The target is Transferase hexapeptide (Six repeat-containing protein) from Flavobacterium urumqiense.

Target sequence: MVLDRLLFIIYGVELMSFSVNVKHLSMTHPGGVLLGGNGIYSEGRVVIMSGVKFGGKSPSDPLYKEKHQIQRVFELGDNVVIGTSSVVLGPITICDNVTIAAMSLVNKSITEPGIYAGIPAKKLSDKITYEWL

Starting antibody Fv, with heavy (HC) and light (LC) chains each numbered sequentially: VH: EVQLQQSGADLVKPGASVKLSCTASGFEYDEYFMHWVKQRPEQGLEWIGRIDMEEGNTKYDPKFQGKATITTDTSSNTAYLQLSSLTSEDTAVYYCASAEVPLLGSMRYWGQGTSVTVSS VL: DIQMTQSPASLSASVGETVTITCRASGNIYDYLAWYQQKQGKSPQLLVYSGSILADGVPSRFSGSGSGTQYSLKINSLQPEDFGSYYCQHGRLNSSTFGGGTKLEIK

All structures and binding changes described here are a computational model's predictions, not experimental observations.

## Design 1: the HC CDR3 loop

HC E100G+P102E+L104I is predicted to weaken binding. HC E102 keeps the proline's contacts with target L63, K67, P91 and I92 and adds a hydrogen bond to S109, while HC I104 reaches target E75 as well as T93. However, HC G100 makes no lasting contact, and HC Y29 loses target D61. A carboxylate among nonpolar groups and a more flexible loop may outweigh the gains. The starting antibody remains the baseline.

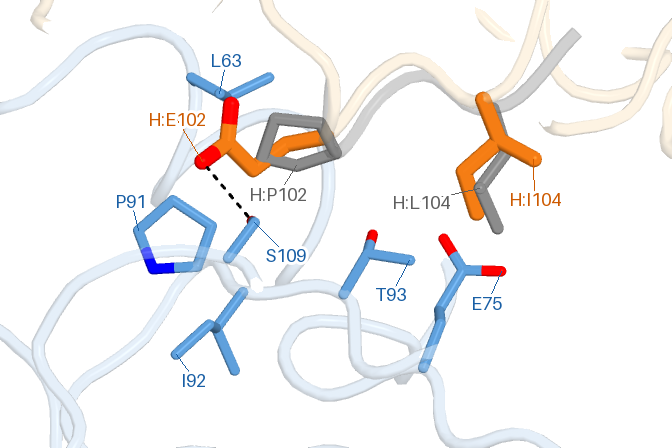
HC P102E+L104I near target L63, E75, P91, I92, T93 and S109, with old side chains gray, new ones orange and target residues blue. Only one of the repeated predictions is pictured each time, with dashes for its possible hydrogen bonds; some don't hold up in repeat predictions, and the text doesn't count them.

## Design 2: aromatic and small side chains

The calculation strongly disfavors HC F33Y with LC Y49S+S50I. In the baseline, HC F33 rests on target T111, LC S50 grazes I70, and the framework residue LC Y49 both packs against and hydrogen-bonds to E66. Serine is probably too short to replace that tyrosine, but no reliable complex emerges to show which substitution matters.

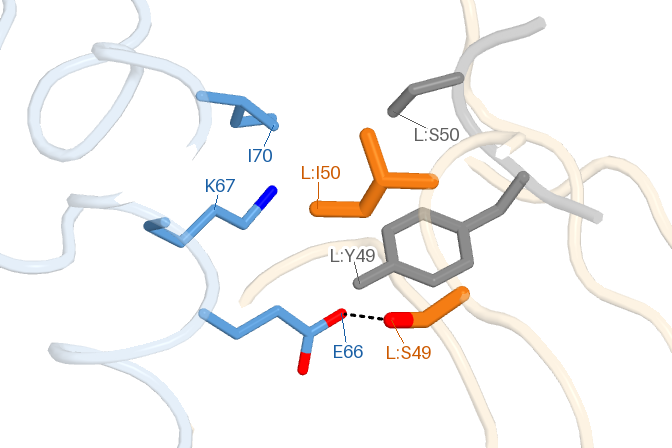
LC Y49S+S50I with target E66, K67 and I70.

## Design 3: HC CDR2 and LC CDR3

HC D52E+N57S+K59R with LC R92L is predicted to weaken binding greatly. HC D52 and N57 originally hydrogen-bond to target T111 and E112, respectively, while the other replaced residues are peripheral. Changing side-chain lengths could misalign these bonds, although the new binding arrangement is too uncertain to tell.

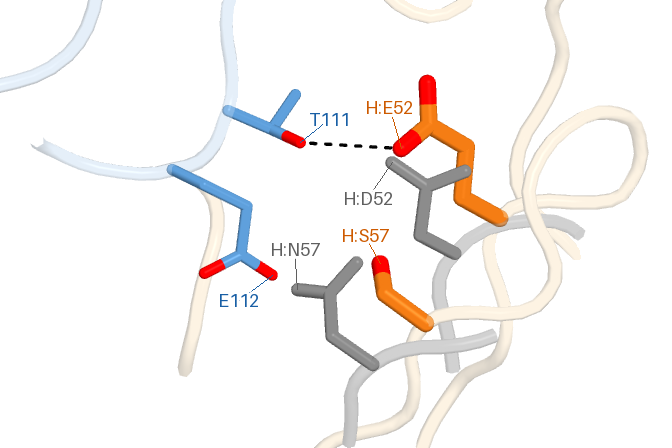
HC D52E+N57S with target T111 and E112.

## Design 4: a charge and a ring

HC R108D with LC Y30H is heavily disfavored by the calculation. The baseline has HC R108 in a salt bridge with target E66 and LC Y30 against target E43. The variant cannot be placed dependably, but putting an acid opposite E66 would plausibly turn attraction into repulsion.

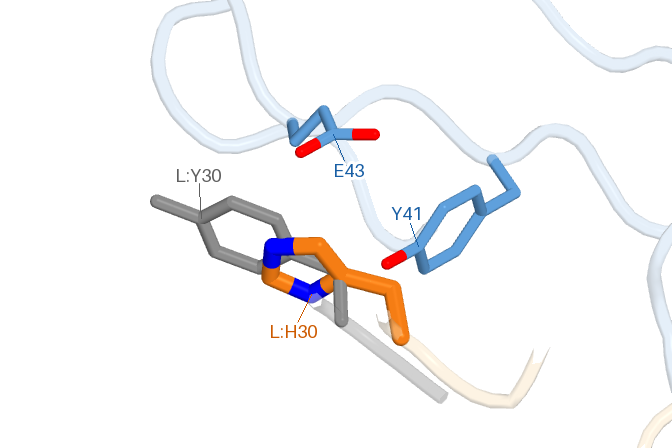
LC Y30H with target Y41 and E43.

## Design 5: HC 101 and LC 30

HC V101I with LC Y30H is predicted to strengthen binding. The larger HC I101 lies against target T111, where valine met S109, and HC E31 gains a hydrogen bond to S109. LC H30 preserves the packing on target E43. Histidine is evidently tolerated, which points to the charge reversal as the likelier problem in design 4. Both substitutions enter the baseline.

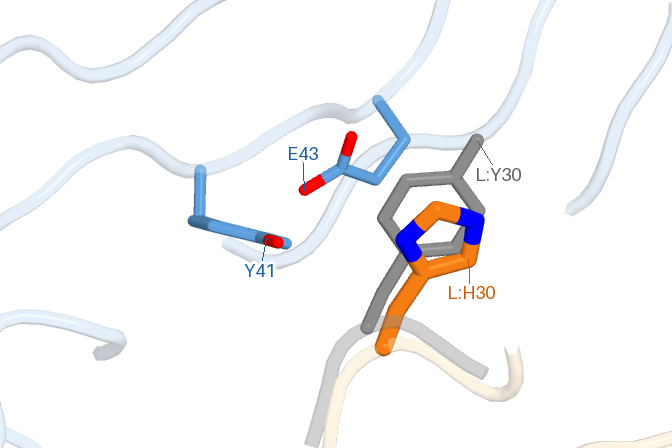
LC Y30H beside target Y41 and E43.

## Design 6: the HC CDR1 aromatics

With HC Y29V+F33D, predicted binding is much weaker. In this baseline HC Y29 packs against target L63 and hydrogen-bonds to K57 and the P91 backbone, while HC F33 covers target T111. Neither replacement holds a contact, suggesting that these sites need the reach and surface of the rings.

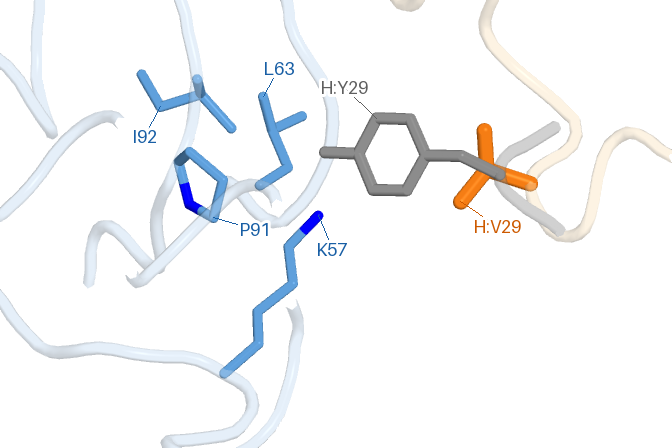
HC Y29V with target K57, L63, P91 and I92.

## Design 7: HC CDR3 and the LC framework

HC I101Y+R108K with LC Y49H is strongly disfavored by the calculation. The antibody shifts, and HC Y101 meets target L63 instead of T111. HC Y29 loses L63, and HC E31 its hydrogen bonds to S109, perhaps because the new ring needs too much room. LC H49 retains the contacts with target E66, but HC K108 drops the salt bridge despite keeping the positive charge.

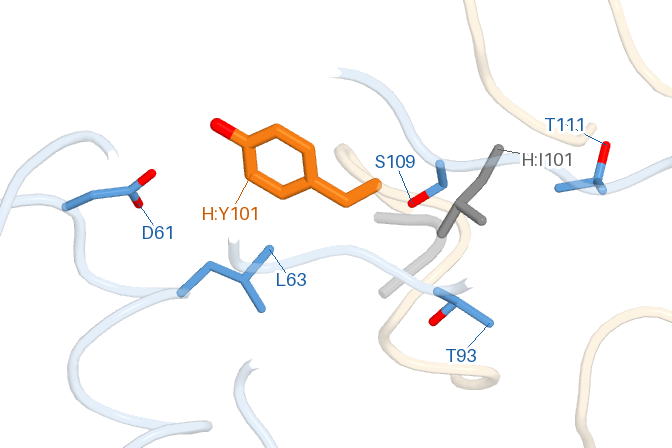
HC I101Y with target D61, L63, T93, S109 and T111.

## Design 8: proline and branched side chains

The calculation favors HC E100P with LC Y49I+I53V. HC P100 only brushes target L63, which the glutamate packed against. LC I49 keeps the packing on target E66 without the hydrogen bond, and LC V53 meets Q69 instead of I70. These contacts do not explain the gain; proline may stiffen the loop while removing an acid from a nonpolar neighbor. This design becomes the baseline.

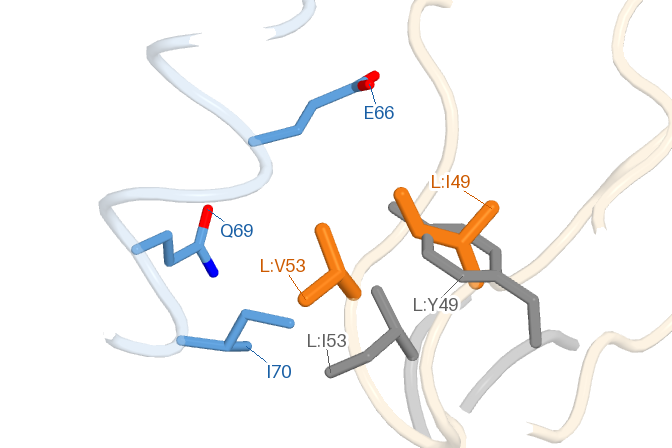
LC Y49I+I53V with target E66, Q69 and I70.

## Design 9: LC CDR1 and both CDR2 loops

HC E55Y with LC D31Y+Y32M+V53S is predicted to weaken binding. LC 31 trades a salt bridge with target R72 for packing on I70, and LC 32 trades its hydrogen bond and packing with E75 for contact with R72. LC S53 and H30 lose target Q69 and E43, respectively. HC Y55 reaches target E112, and HC D52 and N57 gain hydrogen bonds to T111, apparently too little to offset the light chain's lost polar pairings.

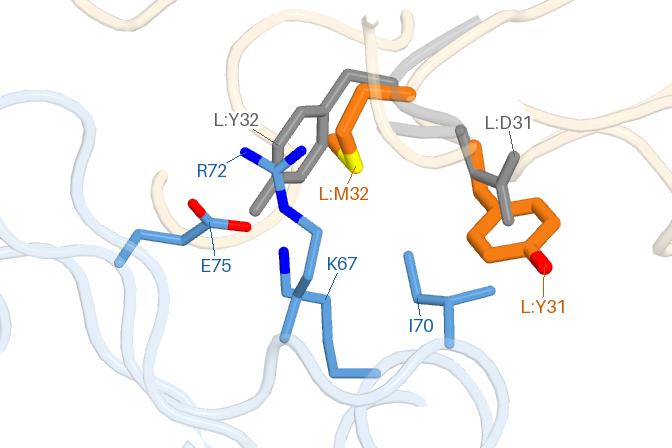
LC D31Y+Y32M with target K67, I70, R72 and E75, the old binder overlaid on the new pose.

## Design 10: HC 33 and LC 49

HC F33L with LC I49Y is disfavored by the calculation. The restored LC tyrosine hydrogen-bonds to target E66, and HC D52 to T111. Yet HC L33 fails to keep the ring's packing on T111, and LC V53 loses target Q69. The lost packing may cost more than the hydrogen bonds return.

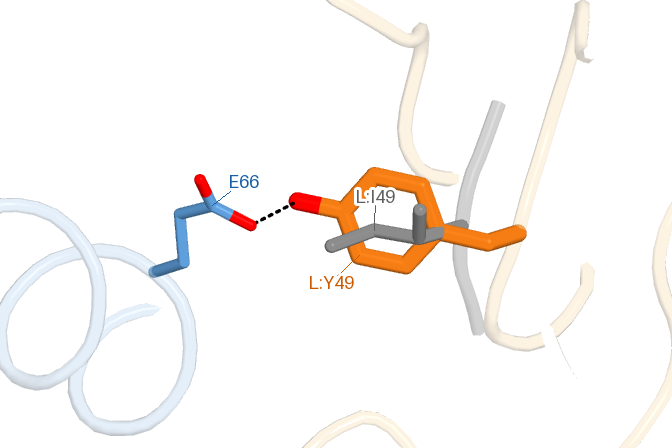
LC I49Y with target E66.

## Design 11: HC 33 and HC 57

Predicted binding weakens with HC F33L+N57S. HC S57 hydrogen-bonds to target E112, where asparagine packed, but HC L33 again loses T111, although LC L93 now touches it. LC D56 also comes near the like-charged target E66. The recurring loss suggests that leucine cannot replace the flat ring, though it is never tested alone.

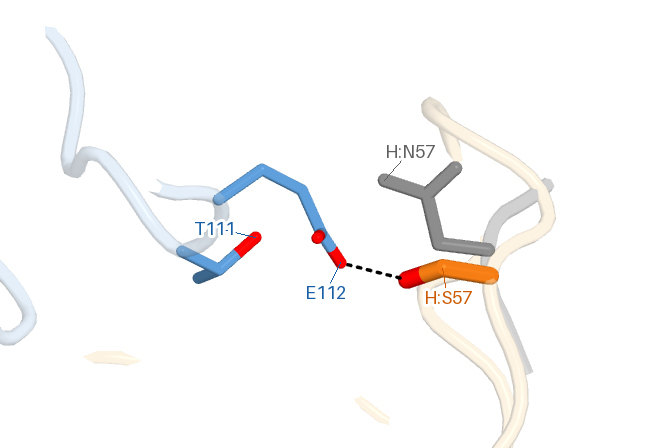
HC N57S with target T111 and E112.

## Design 12: LC 32 and LC 49

The calculation disfavors LC Y32F+I49V. LC F32 packs against target Y41 and E75 but lacks the hydroxyl that bonded to E75, and the shorter LC V49 scarcely reaches target E66. LC R92 gains a salt bridge with target E43, and LC L93 touches T111, but these seem not to repay the looser hold on E75 and E66.

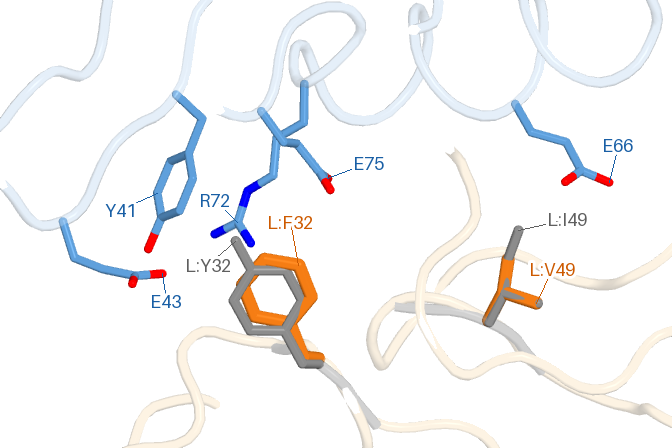
LC Y32F+I49V with target Y41, E43, E66, R72 and E75.

## Design 13: HC 57 and LC 93

HC N57S with LC L93N is predicted to weaken binding sharply. HC S57 now only skims target E112, and the polar LC N93 loses leucine's packing on target C95. HC I101 also moves from target S109 and T111 toward L63, K67 and P91, while HC P102 loses L63. Nonpolar contact at C95 may help keep the antibody seated.

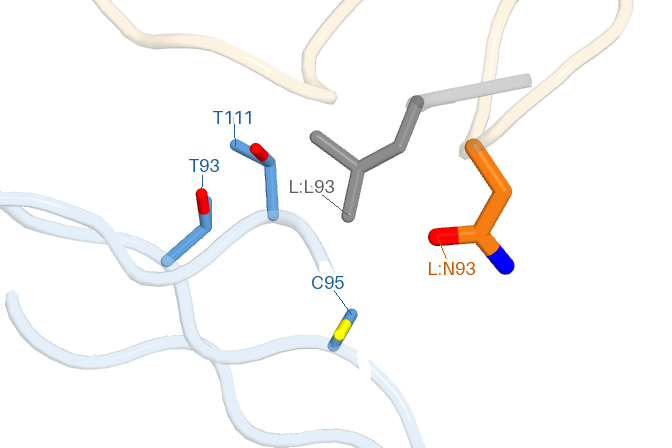
LC L93N with target T93, C95 and T111.

## Design 14: LC 30 and LC 53

LC H30G+V53I is disfavored by the calculation. Glycine keeps the backbone hydrogen bond to target R72 but gives up histidine's packing and hydrogen bond with E43. LC I53 returns from target Q69 to I70. Since that only exchanges one contact for another, the missing ring is the likelier cause.

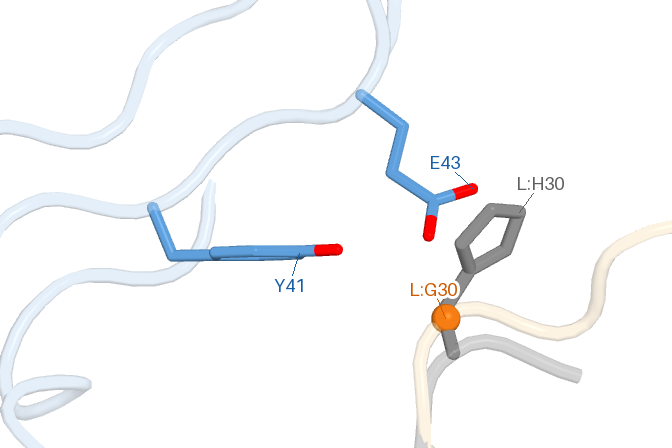
LC H30G with target Y41 and E43.

## Design 15: both CDR1 loops

HC E31Y with LC Y32K leaves predicted binding about the same. HC Y31 still packs on target K108 and S109, but hydrogen-bonds to and packs on T111 in place of the bonds to S109. LC K32 replaces tyrosine's contacts with salt bridges to target E43 and E75. LC S50 gains target I70, while LC H30 loses its hydrogen bond to E43. The exchanges may roughly cancel, and the baseline stays.

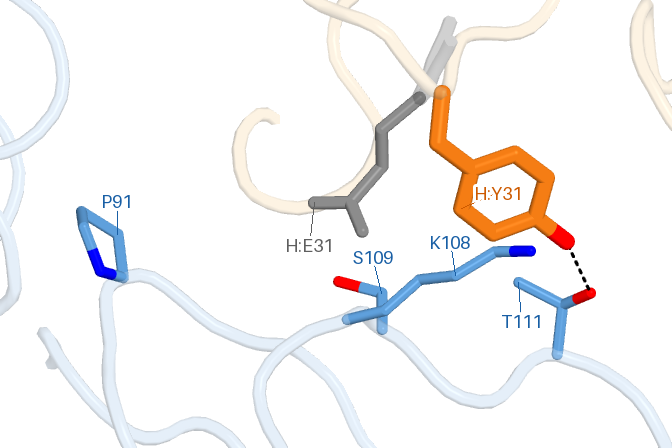
HC E31Y with target P91, K108, S109 and T111.

## Design 16: HC loops and the LC framework

HC E28D+P102V+L104P with LC I49Y is predicted to strengthen binding. HC V102 keeps proline's packing on target L63, P91 and I92 and its backbone hydrogen bond to K67, and adds packing on K67. HC P100 and L103 gain contact with target L63 and K67, respectively, and LC Y49 restores the hydrogen bond to E66.

HC 28 remains off the interface, HC P104 gives up target T93, and LC D31 and V53 lose R72 and Q69. A closer fit of HC CDR3 may outweigh these losses, though no substitution is isolated. All are carried into the baseline.

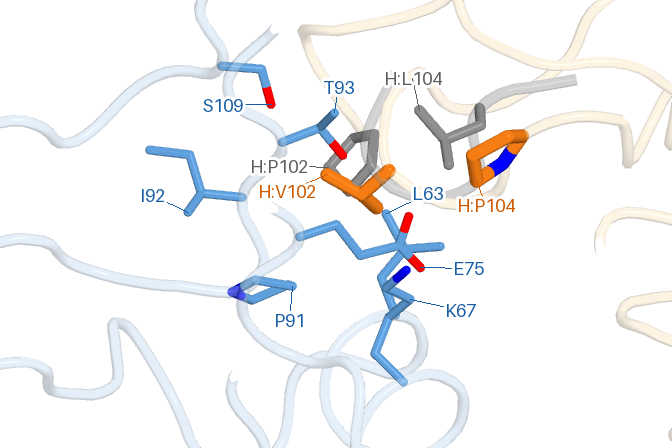
HC P102V+L104P with target L63, K67, E75, P91, I92, T93 and S109.

## Design 17: aromatics in the CDR3 loops

The calculation disfavors HC K59E+L103F+R108Y with LC L93W. HC F103 extends its packing to target L63, and LC W93 to G77. However, target E66 loses both the HC R108 salt bridge and the LC Y49 hydrogen bond. HC Y29 loses L63, and HC N57 hydrogen-bonds to the T111 backbone instead of E112, near which HC 59 is now acidic. The added bulk seems not to compensate.

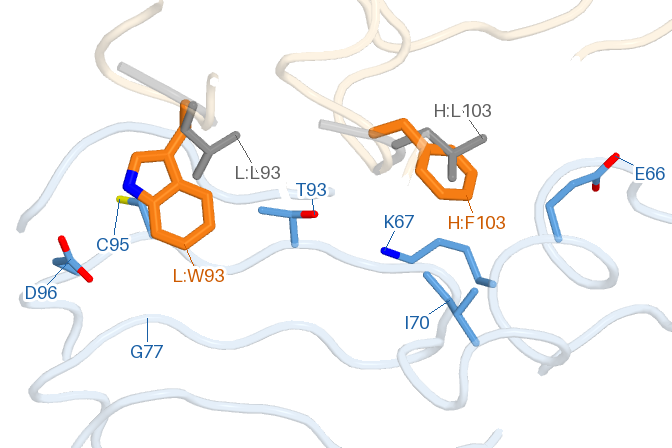
HC L103F and LC L93W with target E66, K67, I70, G77, T93, C95 and D96.

## What the predictions favor

Design 16 is the best overall, with a confidently modelled interface and much stronger predicted binding than the start. It carries HC E28D+E100P+V101I+P102V+L104P and LC Y30H+I53V.

Final sequence: VH: EVQLQQSGADLVKPGASVKLSCTASGFDYDEYFMHWVKQRPEQGLEWIGRIDMEEGNTKYDPKFQGKATITTDTSSNTAYLQLSSLTSEDTAVYYCASAPIVLPGSMRYWGQGTSVTVSS VL: DIQMTQSPASLSASVGETVTITCRASGNIHDYLAWYQQKQGKSPQLLVYSGSVLADGVPSRFSGSGSGTQYSLKINSLQPEDFGSYYCQHGRLNSSTFGGGTKLEIK

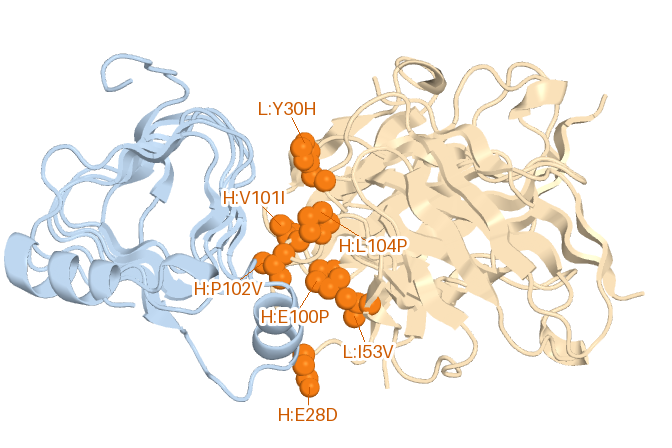
The final complex, with the target pale blue, the binder pale orange and side chains that differ from the start as orange spheres.

Because substitutions come in groups, each positional preference is an inference. The predictions favor compact nonpolar side chains at HC 100 to 103, fitted against target L63, K67, P91, I92 and T111. Around them, they favor HC Y29 on target L63, HC F33 on T111, and LC L93 on T93 and C95.

The target's acids call for polar partners. E66 pairs with HC R108, and every design replacing that arginine is disfavored; beside it, LC 49 can be tyrosine or isoleucine. Target E75 suits a donor at LC 32, tyrosine or possibly lysine, and E43 suits a ring such as LC H30. HC E31, D52, E54 and N57 supply hydrogen bonds and a salt bridge along target K108, S109, T111 and E112.

The predictions argue against an acid facing target E66, a bulky ring at HC 101, a polar residue at LC 93, and shrinking HC 29, HC 33 or LC 30. Extra contacts elsewhere seldom make up for losing these well-matched ones.